The target was a peptidase from Pseudomonadota.

Target sequence: MNDRELIFNDSKGHLVVIMGHVVERLIVYRQLHRQTPESAGVLIGERRGPHLVICDLSEPGLGDIRQRYRVNRKGSHHQSKVENVFIESEGTQQYLGEWHTHPEDIPSPSPTDSNSWVDIIADEPMLMLIVGREDFWLGKKERTKINILEKVEA

Starting minibinder sequence: MLSKEEKEELIKKYRKILEKILDEYLESLKDEFSEEEIKLIKKRYLRAFDYHVENMPVNEAFEFVAYIFFYVLFGEEGEELFEEVLN

Backbone model:
């Protein structure tokens, strides 16, 4: 049972689902201590028409343990994770965007976060997920338009 | 190659080791977190271990989760603490 999954929608009713095991892996990085460093990574998952399902992520620090034994010669462990998952899923799981943590309880993007999004130009919708101490902020950029997504309450 | 029973026994062993580490080091954070928060943090890392043992060797899952714990909760000091735990 995936009691911990999160579902968000935009104003058109398009969904973004964060699978429960992804939620549980994200919340271990919450900045609960004053000295907790910011954590960041990439979001990986499936595009189902206008809907997105976040099925996996890259994590900071050690990277994917599988990557540790195969010294990455093509780039960072985050990029290698995306490439390996794409291959292992036979092309069904791909890069969906980026995640990072904020130290506040209810997160919102900083000016730096907002500025980094302006520079992202992609044909497919892209996500920014911000993990606060108590809640999440999720944005979806479609071409030049940024949609702030809202959690679907049960 | 481990049998299912051998893997389950190894998971139980490493889970106990991880739990002892979490208990020891979370004790030092009682001035910064309530008892309820400490219990929640401990549960989160044990659940992260339970997830990762299904996706990698048990010893690697243990090392990864312990590393994240020290990285997140102890900042710059955390990497040294992690190495001391692993010897």
């Amino acid at each position: 049972m995936n009691d911990r999954e999160l579902i968000f929608n935009d104003s058109k009713g398009h969904l973004v689902v964060i699978m429960g095991h992804v939620v549980e892996r994200l919340i271990v990085y919450r900045q609960l201590h004053r000295q907790t460093p910011e954590s960041a990574g990439v979001l990986i998952g499936e595009r189902r028409g206008p809907h997105l399902v976040i099925c996996d992520l890259s994590e900071p620090g050690l990277g994917d343990i599988r990557q540790r034994y195969r010294v990455n010669r093509k780039g960072s462990h985050h990029q290698s994770k995306v490439e390996n998952v794409f291959i292992e899923s036979e092309g069904t799981q791909q890069y969906l965007g980026e995640w990072h943590t904020h130290p506040e309880d209810i997160p919102s993007p900083s000016p730096t976060d907002s500025n980094s999004w302006v520079d992202i130009i992609a044909d497919e919708p892209m996500l920014m997920l911000i993990v606060g101490r108590e809640d999440f902020w999720l944005g979806k950029k479609e071409r030049t338009k940024i949609n702030i997504l809202e959690k679907v309450e049960a | 190659m481990l049998s299912k029973e051998e893997k389950e026994e190894l998971i139980k062993k490493y889970r106990k080791i991880l739990e002892k580490i979490l208990d020891e080091y979370l004790e030092s954070l009682k001035d910064e977190f309530s008892e309820e928060e400490i219990k929640l943090i401990k549960k989160r890392y044990l659940r992260a271990f339970d997830y990762h043992v299904e996706n990698m060797p048990v010893n690697e899952a243990f090392e990864f989760v312990a590393y994240i714990f020290f990285y997140v909760l102890f900042g710059e000091e955390g990497e040294e603490l992690f190495e001391e735990v692993l010897n």

All structures and mutation effects described here were computed, not measured.

The first candidate, Glu63Val, replaced a glutamate on the binder's third helix that formed a salt bridge with target Arg68. It was predicted to bind comparably to its parent, the starting design, which was retained. Val63 found no stable partner, while binder Arg47 picked up target Met1 and binder Tyr51 left target His21. The bridge seemed dispensable.

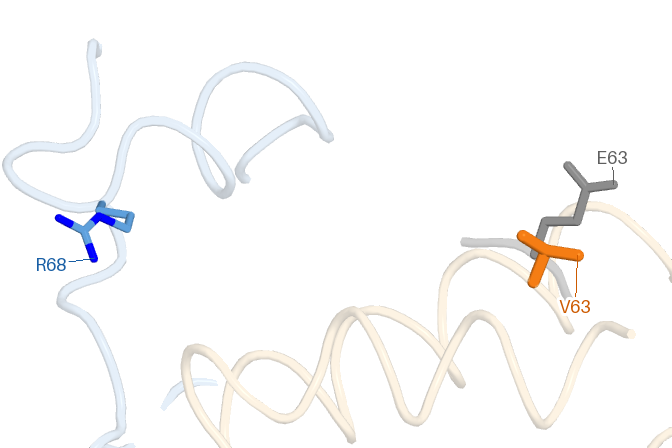
Glu63Val beside target Arg68, with the old side chain gray, the new one orange and the target blue. The close-ups each come from a single predicted structure, whose polar contacts are dashed; some don't hold up in repeat predictions, and the text doesn't count them.

Val72Tyr, on the same helix, changed a valine that lay against target Tyr29 and Thr36 and made a backbone hydrogen bond to the latter. The binder lost predicted affinity and could not be placed reliably on the target. A tyrosine ring may have been too bulky for that space.

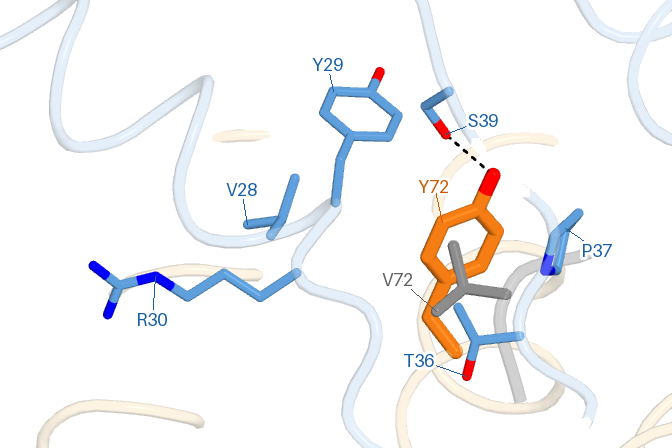
Val72Tyr among target Tyr29, Thr36 and Pro37.

Glu84Lys reversed a charge on helix 4, at a position with no persistent target contact. When it was introduced, modelled binding was essentially unchanged, and the parent stayed. The lysine found no partner either, presumably lying too far from the target to matter.

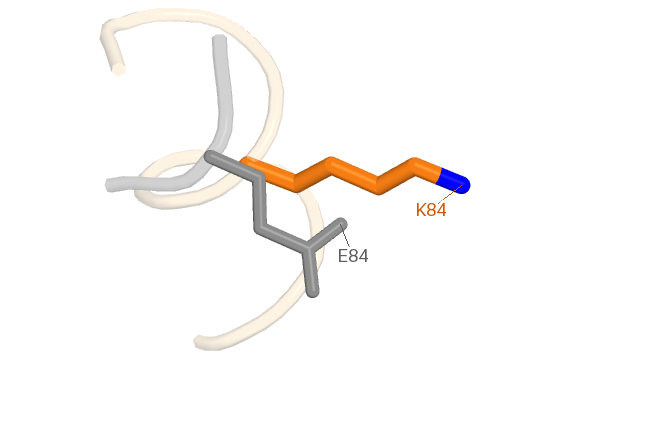
Glu84Lys, with no target residue near enough to show.

Tyr71Glu exchanged a helix 3 ring resting on target Pro37 for an acid. This variant was predicted to bind more tightly and became the parent. Glu71 still met Pro37, so that contact needed no ring. Binder Arg44 and Ile68 now reached target Val28, and binder Val72 reached target Leu32, although binder Glu32 lost its hydrogen bond to target His33. The smaller side chain perhaps let the helices settle closer.

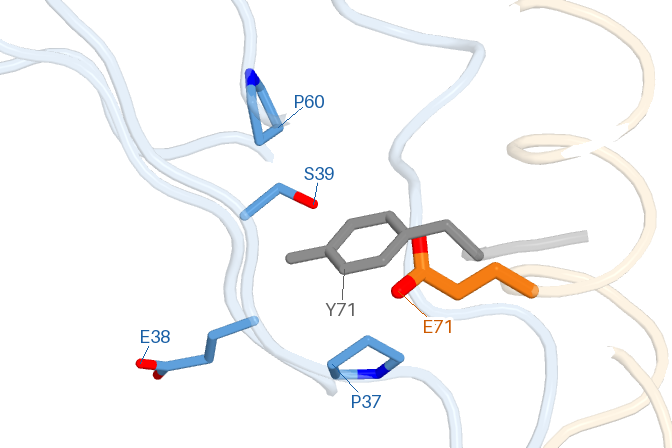
Tyr71Glu with target Pro37, Glu38, Ser39 and Pro60.

Phe64Met altered a helix 3 residue that covered target Glu59, Gly61, Leu62 and Ile65. The candidate was a far weaker predicted binder than the parent, with no dependable binding position. Flexible methionine probably gave up the ring's broad packing without offering anything in exchange.

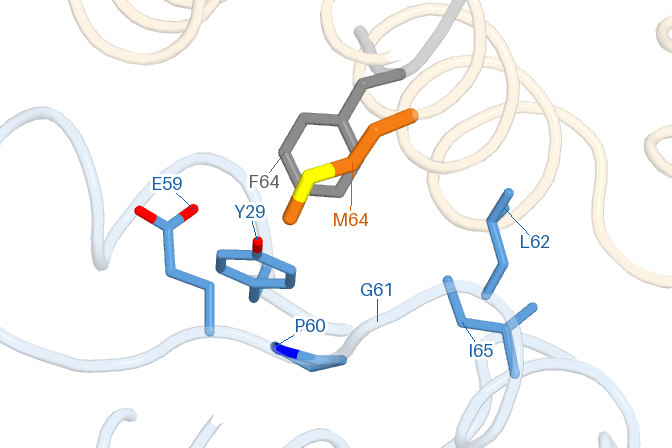
Phe64Met near target Glu59, Gly61, Leu62 and Ile65.

Glu32Asp shortened a helix 1 acid that no longer had a regular target partner. Computed affinity fell relative to the parent. Asp32 lay against target His33 and hydrogen-bonded to it, but binder Val72 left target Leu32, and binder Glu76 lost its backbone hydrogen bond to target Gln35. Those losses may have outweighed the local gain.

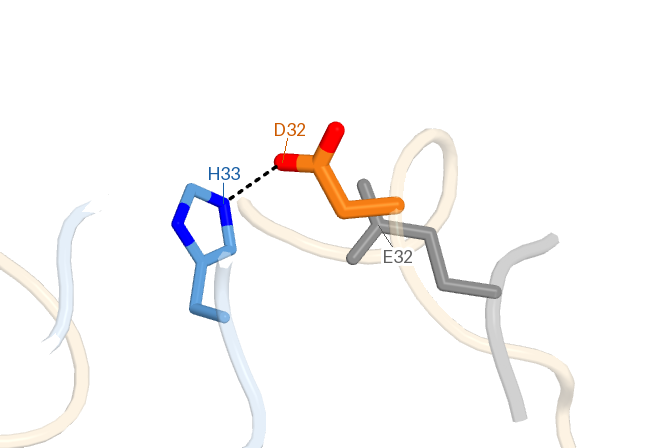
Glu32Asp beside target His33.

Lys43Pro/Tyr45Leu/Val72Phe/Glu76Trp came next. In the parent, Lys43 had no lasting contact, Tyr45 leaned on target Val28 and bonded to its backbone, Val72 met target Tyr29, Leu32 and Thr36, and Glu76 held target Gln35. Together the mutations greatly weakened predicted binding, leaving no trustworthy complex. A proline within helix 2, the missing tyrosine hydroxyl and added bulk were all plausible causes that could not be separated.

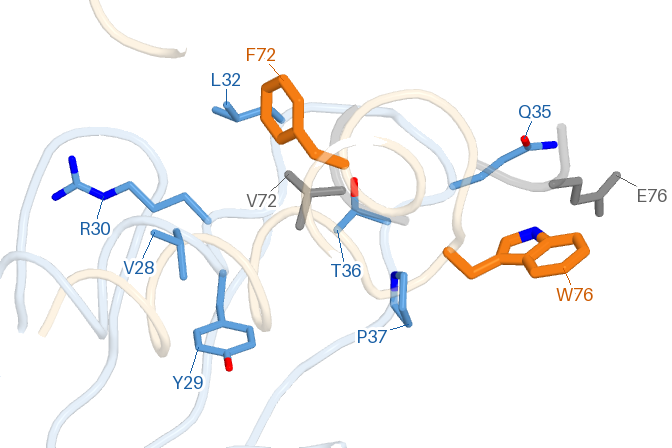
Val72Phe and Glu76Trp overlaid on the parent's pose, near target Tyr29, Leu32, Gln35 and Thr36.

Phe64Lys put a positive charge in place of the ring covering target Glu59, Gly61, Leu62 and Ile65. The variant was expected to bind more tightly and was carried forward. Lys64 formed a salt bridge with target Glu59, and binder Val72 gained a hydrogen bond between its backbone and that of target His33. Unlike methionine, lysine apparently repaid the lost packing with a complementary charge.

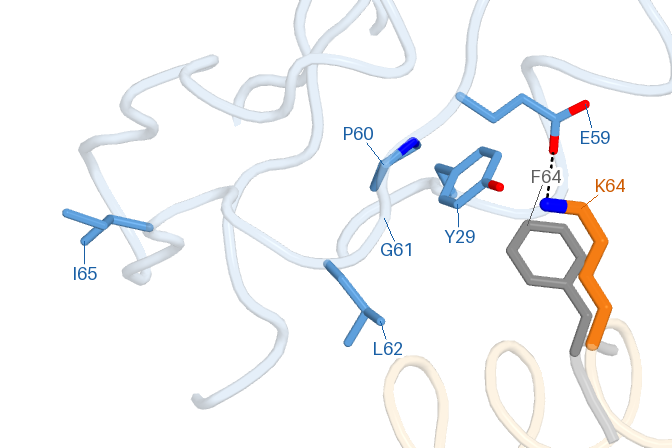
Phe64Lys with target Glu59, Gly61, Leu62 and Ile65.

Arg44Val removed a helix 2 arginine that lay across target Ile27 and Val28, close to the like charge of target Arg30. This was a much weaker binder in the prediction, and its placement was uncertain. Any relief of repulsion was evidently insufficient, perhaps because valine, branched at its beta carbon, suits helices poorly.

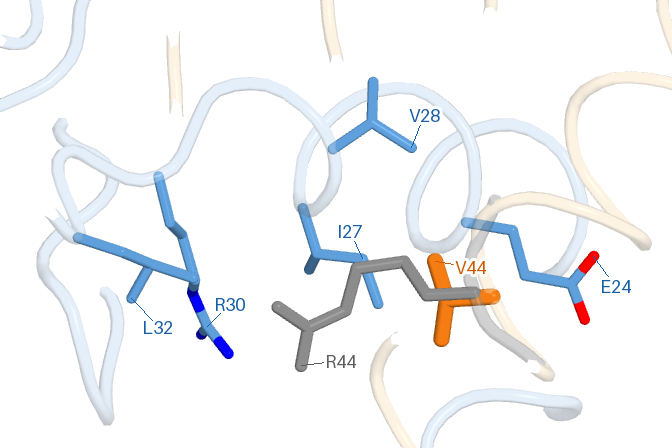
Arg44Val overlaid on the parent's pose, near target Ile27, Val28 and Arg30.

Tyr51Asp/Glu71Trp/Leu73Phe/Phe74Asn spanned helices 2 and 3. Binder Tyr51 had rested on target His21 and Arg25, hydrogen-bonding to the latter, and binder Glu71 touched target Pro37 and by now paired with target Arg66. Binder Leu73 met target Leu32, while binder Phe74 grazed target His33 and Gln35. Predicted affinity dropped steeply. Trp71 spread over target Tyr29, Pro37, Ser39 and Ile65, and Phe73 over target Leu32 and His33, but Asp51 only brushed target Glu24, as Asn74 did target Gln35. Binder Val72 also lost contacts. The added aromatic packing seemingly could not replace what was surrendered, including the bonds to both target arginines.

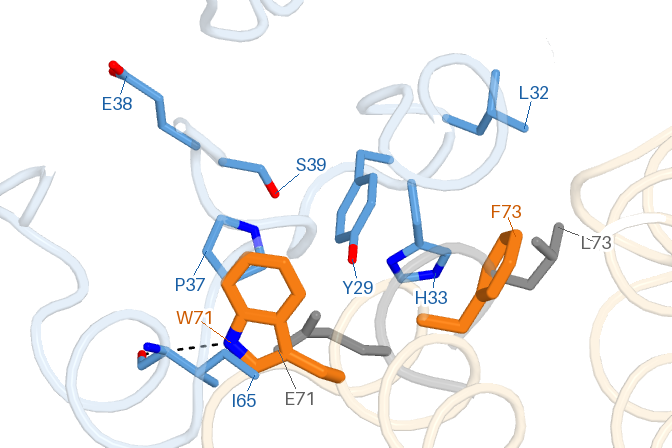
Glu71Trp and Leu73Phe among target Tyr29, Leu32, His33, Pro37 and Ile65.

Arg47Asn/His52Tyr/Lys64Met/Leu73Ile changed the binder's salt-bridge partners for target Glu24 and Glu59, Arg47 and Lys64 respectively. His52 had only skimmed target Arg25 and Glu59, and Leu73 sat against target Leu32. With these mutations, modelled binding was severely weakened, and no reliable arrangement emerged. Removing both bridges was a likely cause, though no mutation could be blamed individually.

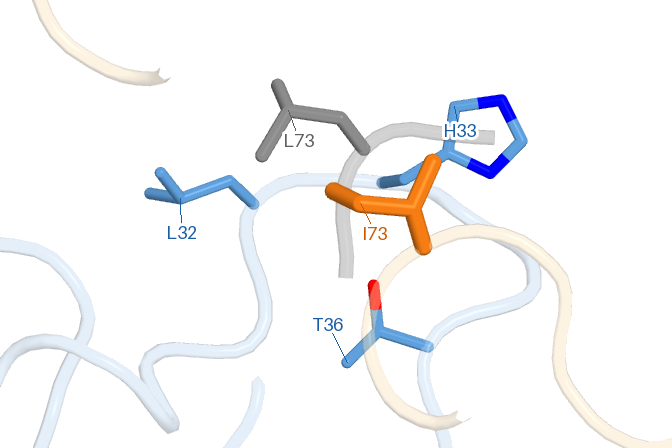
Leu73Ile near target Leu32, His33 and Thr36.

Arg44Ile/Glu71His/Val72Tyr/Phe74Asn replaced the arginine on target Ile27 and Val28, the glutamate on target Pro37 and Arg66, the valine against target Tyr29, Leu32, His33 and Thr36, and the peripheral phenylalanine. The binder showed a large loss of computed affinity, and its position was unresolved. Tyr72 had already been unfavorable alone, and another beta-branched residue at 44 or the loss of the acid at 71 may have compounded that.

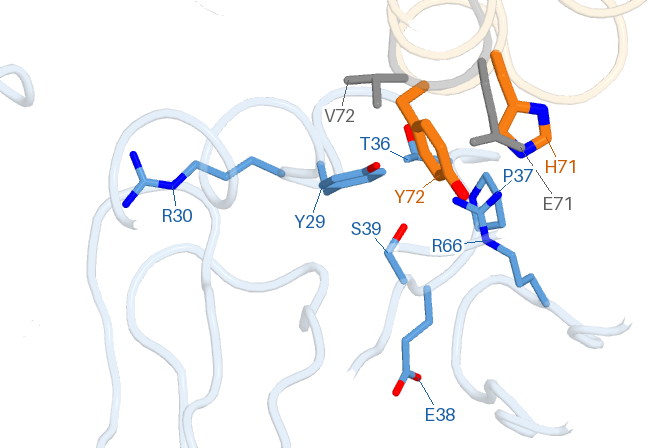
Val72Tyr and Glu71His overlaid on the parent's pose, near target Tyr29, Thr36, Pro37 and Arg66.

Leu73Met swapped the helix 3 leucine touching target Leu32 for an unbranched side chain of similar size. Predicted binding was sharply weakened. Met73 still met that leucine, and binder Glu32 and Phe33 gained contacts with target His33 and Leu32, respectively. However, binder Val72 lost target Leu32 and its backbone bond to target His33, and binder Glu76 stopped packing against target Gln35. These shifts did not readily explain so large a drop.

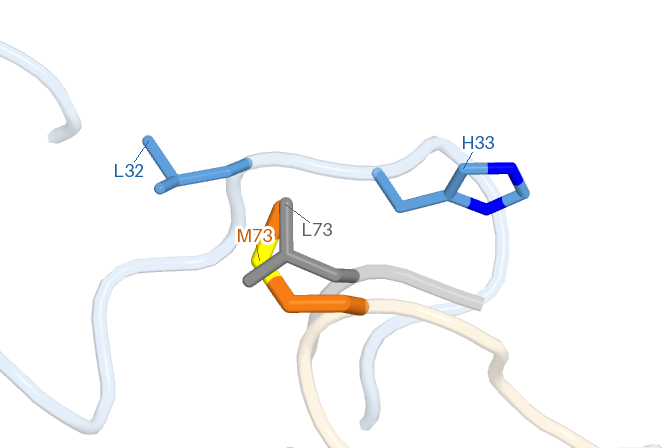
Leu73Met beside target Leu32 and His33.

Glu32Asp/Arg44Ser/His52Tyr/Leu73Phe involved the unengaged helix 1 acid, the arginine on target Ile27 and Val28, the histidine skimming target Arg25 and Glu59, and the leucine on target Leu32. This variant was predicted to bind more tightly and became the parent. Tyr52 lay against target Arg25 and Glu59, hydrogen-bonding to the acid. Asp32 bonded to target His33 and formed a salt bridge with target Arg34. Ser44 made only glancing contact but removed the positive charge near target Arg30. Phe73 kept hold of target Leu32, joined by binder Phe33, although binder Val72 and Glu76 lost some contacts. Better charge matching and tyrosine's longer reach probably helped, but the credit belonged to the set, since Asp32 alone had hurt an earlier parent.

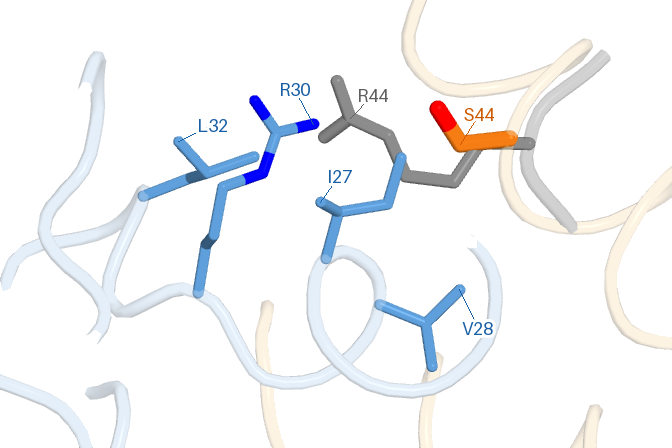
Arg44Ser with target Ile27, Val28, Arg30 and Leu32.

Tyr45Phe/Arg47Gln/Tyr51Gln/Glu71Leu altered residues making polar bonds to, respectively, the target's Val28 backbone, Glu24, Arg25 and Arg66. The candidate was a far weaker predicted binder than the parent. Phe45 and Leu71 still rested on target Val28 and Pro37, Gln47 scarcely reached target Asn2 and Glu24, and Gln51 touched target His21 and hydrogen-bonded to target Glu24. Much of the packing survived while the original polar bonds vanished, suggesting that those bonds mattered collectively.

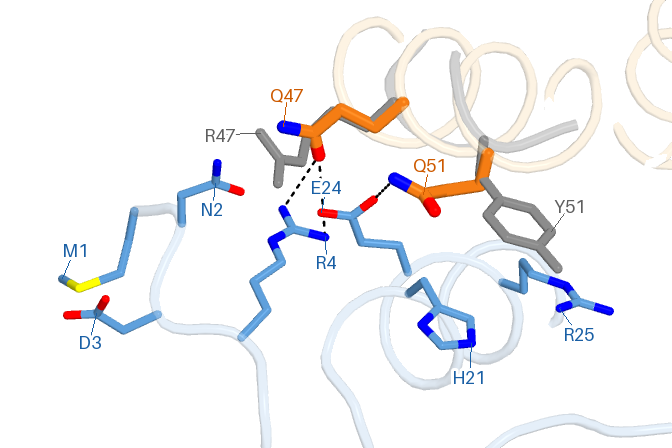
Tyr51Gln and Arg47Gln near target Asn2, His21, Glu24 and Arg25.

The best design overall carried Glu32Asp/Arg44Ser/His52Tyr/Phe64Lys/Tyr71Glu/Leu73Phe. It was predicted to bind far better than the starting design, with moderate confidence in the modelled interface.

Final sequence: MLSKEEKEELIKKYRKILEKILDEYLESLKDDFSEEEIKLIKKSYLRAFDYYVENMPVNEAFEKVAYIFFEVFFGEEGEELFEEVLN

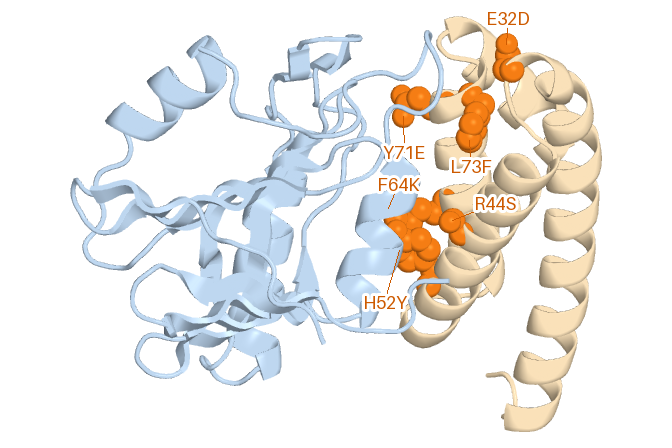
The final complex, with the target pale blue, the binder pale orange and side chains changed from the start as orange spheres.

The predictions favored a binder that combined hydrophobic packing with well-matched polar partners. Binder Phe33, Ile41 and Phe73 gathered on target Leu32, binder Ile68 covered target Val28 and Tyr29, and the compact binder Val72 sat against target Thr36. The preferred charges were Arg47 and Lys64 facing target Glu24 and Glu59, and Asp32 and Glu71 facing target Arg34 and Arg66. Binder tyrosines at 45, 51 and 52 supplied both packing and hydrogen bonds, to the target's Val28 backbone, Arg25 and Glu59. Lys64 and Glu71 each improved the prediction alone, whereas Asp32, Ser44, Tyr52 and Phe73 were supported only together.

The predictions disfavored an aromatic ring at binder position 72, methionine at 64 or 73, beta-branching at 44, and combinations that stripped away the polar bonds at 45, 47, 51 and 71. The substitutions tried at 63 and 84 made little difference.